# Side-chain changes in a minibinder against a restriction endonuclease

The target is a restriction endonuclease from Phyllobacteriaceae, or possibly one domain of it.

Target sequence: MCIQTLRRAAALKQNFCCWYCDFQMWERNCEEFARKHNISVGEAKRFQCTAEHLIARRDGGTDIASNIVAACLFCNRTRHRMPSALTHKRYRHRVSRAIRKKKWHPSSIHAALGGVCR

The site centres on the target helix bearing Thr5, Leu6, Arg8, Ala9, Leu12 and Lys13, with Met1, Asn15, Phe16, Arg28 and Ala65 around it. The starting 66-residue minibinder meets it mainly through its second helix, helped by its fourth.

Starting binder: NEDEEEDENETPEEKALRDQTWIILAILVEKAQDQGDQEMFKTLADLAEALGLPRMKRAVERAAQQ

The predicted pose of the binder on its target:
């Protein structure tokens, strides 16, 4: 199964909202997303839909539907910069707390896109 | 999504079928989006409703707005 197909299935199941931050994501047109939400193209790049392994391959994770979620580019990249001990569950919880405090994304993004998913 | 009523008493076989159904749906939705085929979106939504799959129906409807 192609990883892109698994990512799309996850995104469809998630109503195109990021697994970690629950903000809307785009798949095809960054500029259209930026215009729709009245944010810059640079800001919109954060929300590119990407494939995320919940359990990494070297930790025994496989390319199966239960291990692939759709996550925005910012959440995906930020997780990879963190210490390797942070599991997907602990990371999701950290992001959730930061979202509730409106400290995960810049305040303009929280104002423009916050609370519209699901 | 795994936290909803679908997880209660779900066998591994039922979970695998549900996962494959989402994959098939995603493939068909992508084709409909690439072709601008709005009748296909309606057909997929009607099929999901007939099969008693309201979450899949909503997912198709949202995808049609993309």
């Amino acid at each position: 199964m192609c990883i892109q197909t698994l990512r799309r299935a996850a995104a469809l199941k998630q109503n195109f909202c990021c697994w970690y931050c629950d903000f809307q994501m785009w798949e095809r047109n960054c500029e259209e997303f930026a215009r729709k939400h009245n944010i810059s193209v640079g800001e919109a790049k954060r929300f590119q839909c990407t494939a995320e392994h919940l359990i990494a391959r070297r930790d025994g994770g496989t390319d199966i539907a239960s291990n692939i979620v759709a996550a925005c580019l910012f959440c995906n990249r930020t997780r990879h910069r963190m210490p390797s001990a942070l599991t997907h569950k602990r990371y999701r919880h950290r992001v959730s707390r930061a979202i509730r405090k409106k400290k995960w994304h810049p305040s303009s993004i929280h104002a423009a896109l916050g609370g519209v998913c699901r | 999504n795994e936290d909803e009523e679908e997880d209660e008493n779900e066998t591994p076989e039922e979970k695998a079928l549900r996962d494959q159904t989402w994959i098939i749906l995603a493939i068909l939705v992508e084709k409909a989006q690439d072709q601008g085929d709005q009748e296909m979106f309606k057909t997929l939504a009607d099929l999901a409703e007939a099969l008693g799959l309201p979450r899949m129906k909503r997912a198709v409807e949202r995808a049609a707005q993309q």

All structures and outcomes here are model predictions, plausible but untested by experiment. Each variant is made from the baseline, the best design so far.

## 1. D19S and I23T

Against the target, the D19S/I23T form is predicted to perform far worse than the baseline. Binder Ser19 barely reaches target Ala65, where aspartate packed. Thr23 keeps target Met1 but trades Leu6 for Thr5, which binder Ile27 loses. Poorer hydrophobic coverage is a plausible cause, though the two changes are not separated.

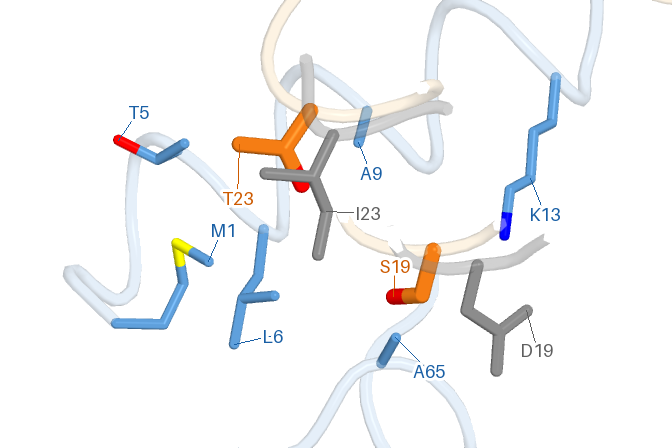
I23T and D19S near target Met1, Thr5, Leu6 and Ala65, with old side chains gray, new ones orange and target residues blue. Throughout, dashed lines are the polar contacts of just the one model drawn; the discussion ignores those that don't recur across predictions.

## 2. R18S

The binder is changed by R18S, and predicted binding improves. Binder Arg18 sat close to the like charge of target Lys13. Serine makes no steady contact, but binder Asp19 gains a salt bridge to that lysine, so relief of repulsion is the likely benefit. R18S joins the baseline.

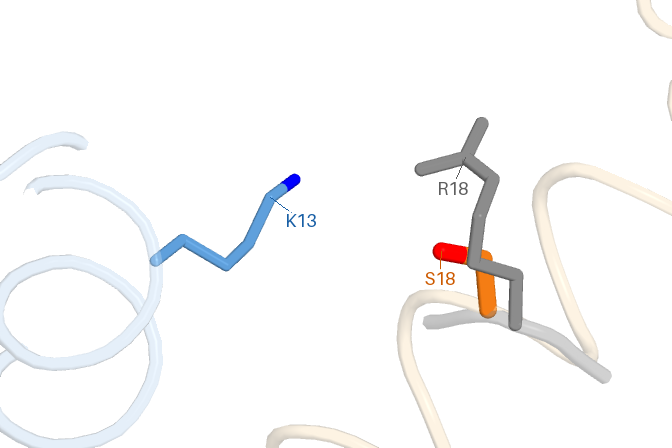
R18S beside target Lys13.

## 3. L25V

Here the binder carries L25V, which is expected to underperform the baseline. Valine still packs on target Leu12, but binder Val29 loses that residue, and binder Gln33 loses its contacts with target Arg8 and Arg28. The shorter side chain may alter how the helix sits. Leucine stays.

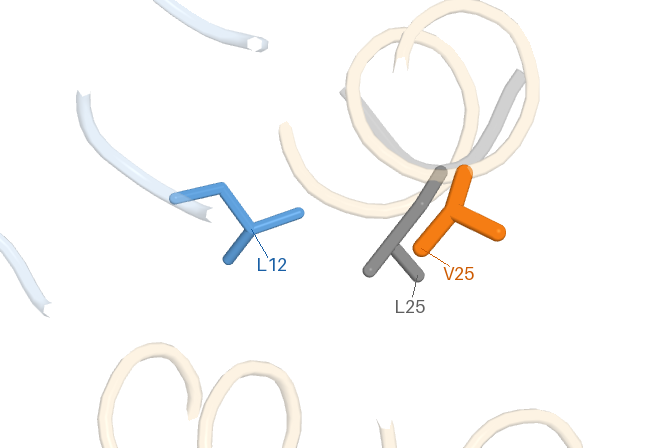
L25V beside target Leu12.

## 4. Q33H and A59G

For the Q33H/A59G variant, the modelled interface binds better. Binder His33 keeps glutamine's hydrogen bond and packing with target Arg28 but drops the bond to Arg8. Binder Ala59 packed on target Leu12, whereas glycine only grazes Leu12, Asn15 and Phe16. These contacts do not explain the gain. Both changes are carried forward.

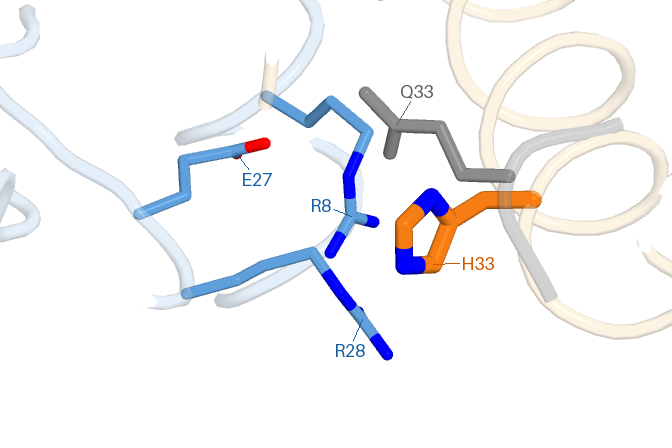
Q33H near target Arg8, Glu27 and Arg28.

## 5. E5Q and D19S

Modelling places E5Q/D19S about level with the baseline, which stands. Binder position 5 has no steady contact in either form, and Ser19 again loosens the packing on target Ala65. Serine's apparent tolerance here casts suspicion on I23T in variant 1, although the background differs.

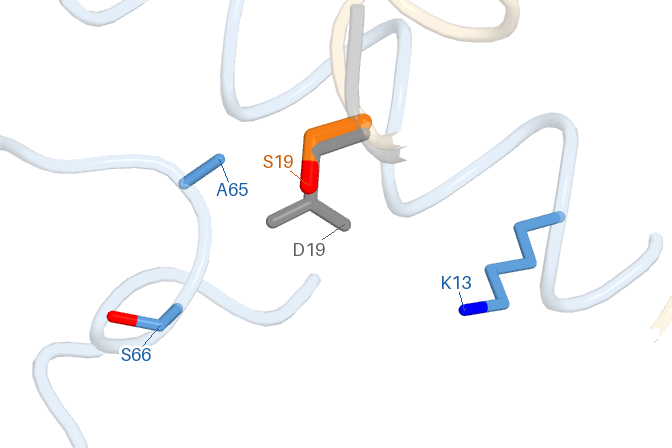
D19S near target Lys13, Ala65 and Ser66.

## 6. D7A and D19F

The D7A/D19F form is predicted to perform far worse than the baseline. Binder position 7 has no steady contact either way. Phe19 adds packing on target Ala9 and Ala10 to that on Ala65, while binder Arg55 loses target Lys13. The ring may be wedging the surfaces into a poorer fit, though D7A could contribute.

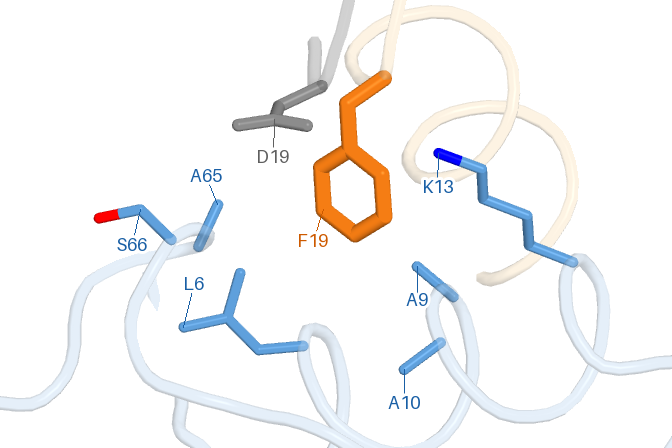
D19F near target Ala9, Ala10, Lys13 and Ala65.

## 7. D7E and H33Q

Changing the binder by D7E and H33Q has no net effect on predicted binding, and neither is kept. Binder Glu7 just brushes target Arg118, and Gln33 packs on target Arg28 without histidine's hydrogen bond. Histidine seems dispensable, which hints that A59G mattered more in variant 4.

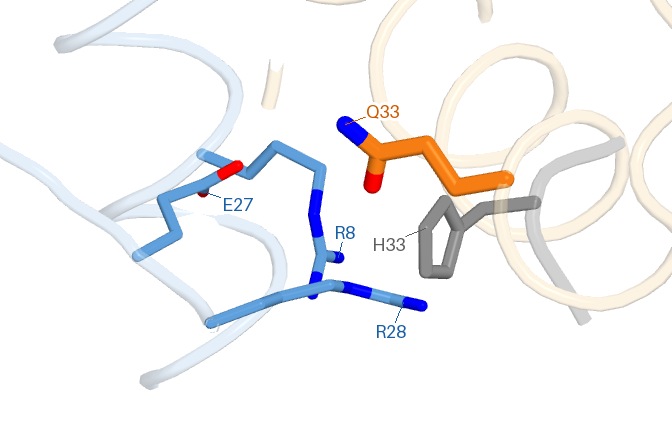
H33Q near target Arg8, Glu27 and Arg28.

## 8. D19S and R62Q

Carrying D19S and R62Q, the binder is expected to match the baseline, which is retained. Binder Ser19 again scarcely meets target Ala65. Gln62 loses arginine's hydrogen bond to the backbone of target Asn15 but still packs on Asn15 and Phe16, and binder Gln66 gains target Arg28. Packing may count for more than charge at position 62.

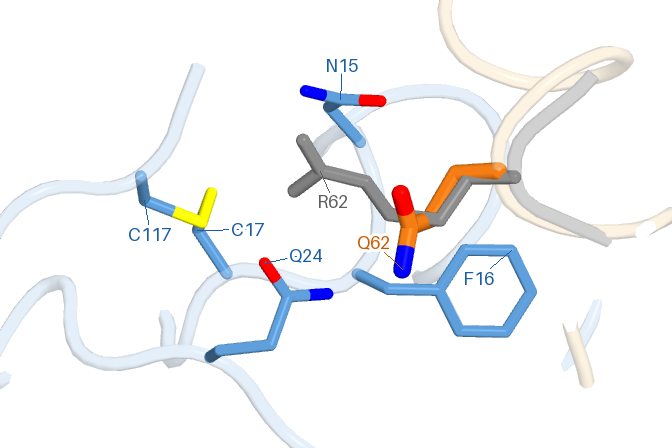
R62Q near target Asn15, Phe16 and Cys117.

## 9. T21L and W22Y

For the T21L/W22Y variant, the computed interface binds better. Binder position 21 makes no steady contact before or after, though leucine generally favors a helix more than threonine does. Tyr22 keeps tryptophan's packing on target Leu12 and Lys13 and adds Ala9. Target Lys13 also gains a salt bridge from binder Glu10 and a hydrogen bond from binder Ser18. The smaller ring may let these partners settle around the lysine. Both changes enter the baseline.

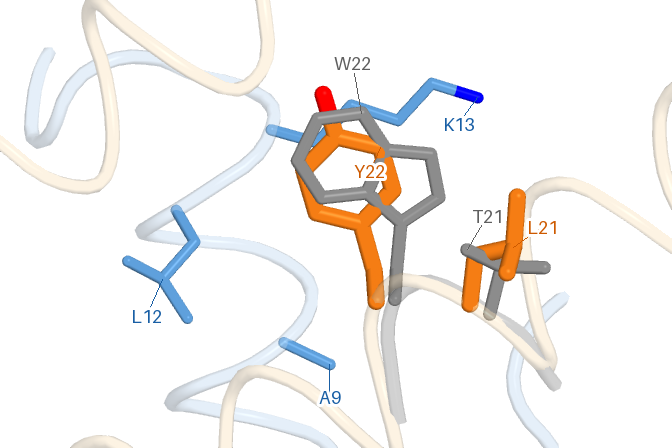
W22Y and T21L near target Ala9, Leu12 and Lys13.

## 10. N1E and R58G

The prediction puts N1E/R58G far below the baseline. Binder residue 1 loses a glancing contact with target Arg118, and residue 58 only skims target Asn15 in either form. Further off, binder Glu10 loses its salt bridge to target Lys13. The direct contacts explain little, but a glycine right beside Gly59 might destabilize the binder's fourth helix.

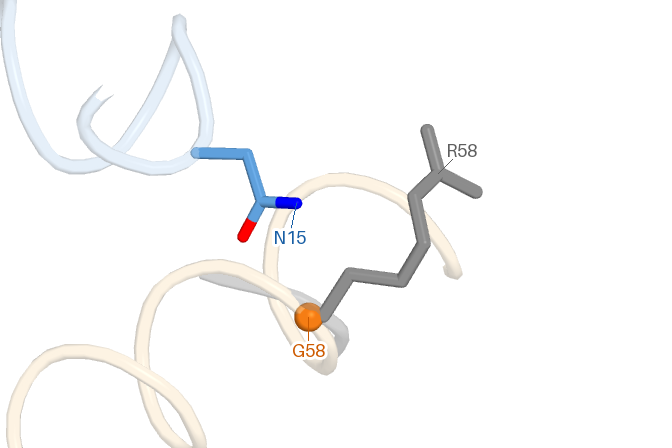
R58G beside target Asn15.

## 11. Y22W and G59A

Against the target, the Y22W/G59A form is modelled as performing far worse than the baseline. Binder Trp22 gives up target Ala9, while Ala59 packs on target Leu12 again and binder Val29 loses it. Target Lys13 loses binder Glu10 and Ser18, pairing with Asp19 instead. Leu21 and His33 are still present, so Tyr22, Gly59 or both probably underlie the earlier gains.

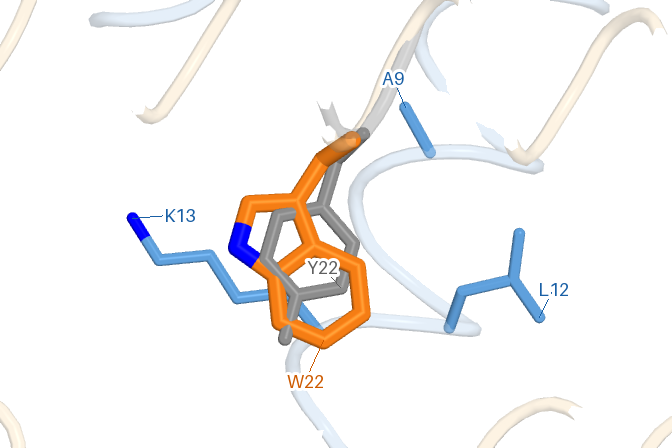
Y22W near target Ala9, Leu12 and Lys13.

## 12. A26E

With A26E, predicted binding is severely impaired. Binder Ala26 packed against target Arg8 and Ala9, and with glutamate the model finds no reliable placement for the binder. A salt bridge to Arg8 might look attractive, but there is probably no room for a long, charged side chain where the helices meet.

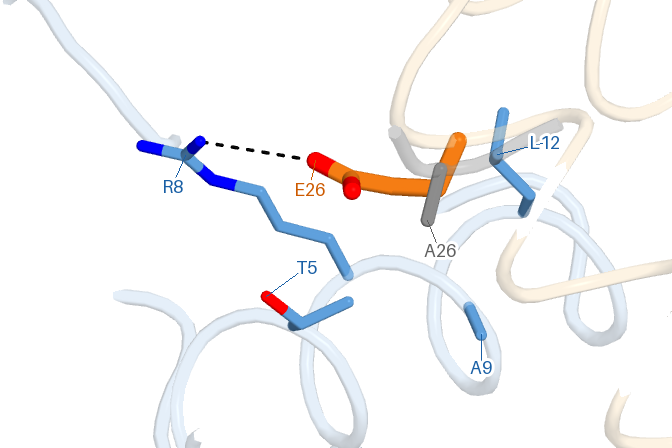
A26E near target Thr5, Arg8, Ala9 and Leu12.

## 13. K15H and S18A

The binder bearing K15H and S18A is expected to fall far short of the baseline. Binder His15 loses lysine's faint contact with target Ser66, and Ala18 has no hydroxyl to bond with target Lys13. That lysine also loses binder Glu10 and Arg55, though it gains Asp19. Disruption around Lys13 is a likely cause, but neither change is tested alone.

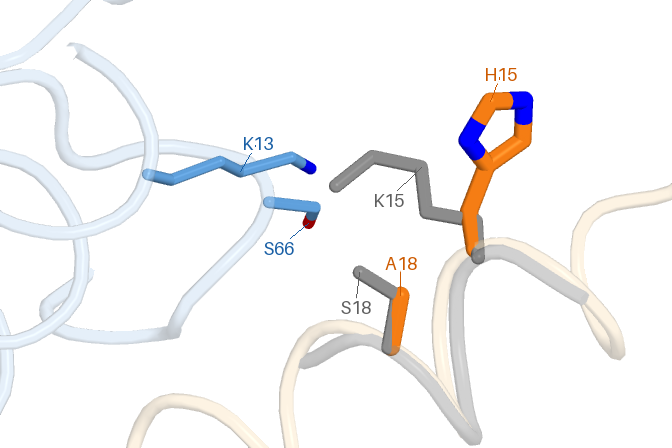
S18A and K15H near target Lys13 and Ser66.

## 14. D7K and R55V

For the D7K/R55V variant, the predicted interface binds worse. Despite their like charges, binder Arg55 packed on target Lys13 and hydrogen-bonded to its backbone, whereas valine hardly reaches it. Binder position 7 loses its slight contact with Lys13 and turns positive, and binder Glu10 loses its salt bridge. Either change could be responsible.

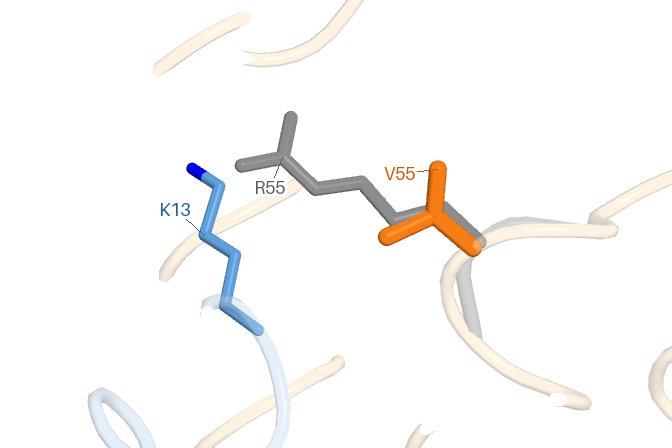
R55V beside target Lys13.

## 15. A63G

The model ranks A63G about level with the baseline. Binder Ala63 packed on target Phe16, while glycine only brushes Phe16 and Leu12. The methyl group seems to add little, and the change is not kept.

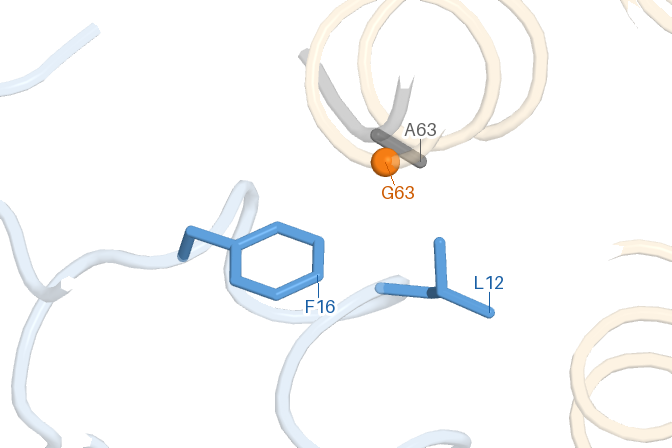
A63G near target Leu12 and Phe16.

## 16. I27S

The I27S form is predicted to perform on a par with the baseline, which stands. Both side chains at binder position 27 make only marginal contact with target Thr5, so a large hydrophobic residue appears unnecessary here.

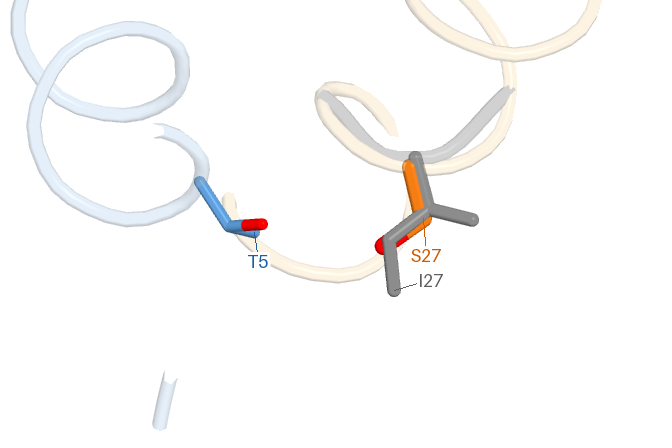
I27S beside target Thr5.

## What this target wants from a binder

The best design is variant 9, carrying R18S, T21L, W22Y, Q33H and A59G. It is predicted to bind far better than the start, with a confidently modelled interface.

Final binder: NEDEEEDENETPEEKALSDQLYIILAILVEKAHDQGDQEMFKTLADLAEALGLPRMKRGVERAAQQ

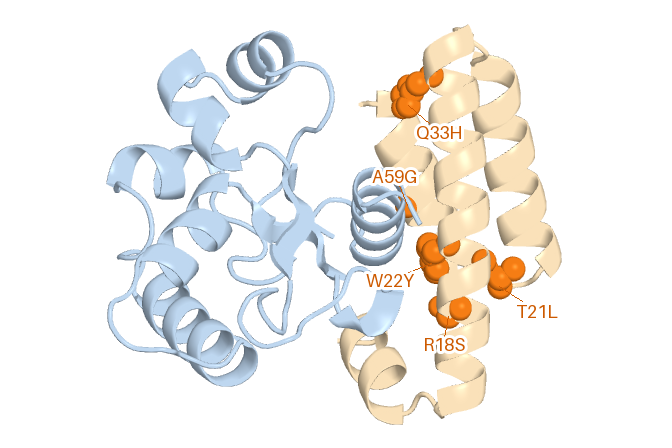
The final complex, with the target pale blue, the binder pale orange and side chains that differ from the start as orange spheres.

The predictions favor a closely fitted hydrophobic face on the binder's second helix: Ile23 on target Met1 and Leu6, Leu25 and Val29 on target Leu12, and a small Ala26 against target Arg8 and Ala9. They also favor binder Tyr22 together with Gly59, both near target Leu12, over tryptophan and alanine.

Target Lys13 appears to want polar partners, with binder Glu10 supplying a negative charge, Ser18 a hydroxyl and Arg55 a long side chain that reaches its backbone. Binder Glu30 pairs with target Arg8 and Arg28, though it is never varied. Binder positions 27, 33, 62 and 63 look tolerant of the alternatives tried, as does serine at 19.

On the binder, the predictions argue against arginine at 18, valine at 25 and glutamate at 26. With less certainty, since these come from paired changes, they also disfavor alanine at 18, a bulky ring at 19, threonine at 23, valine at 55 and a second glycine at 58.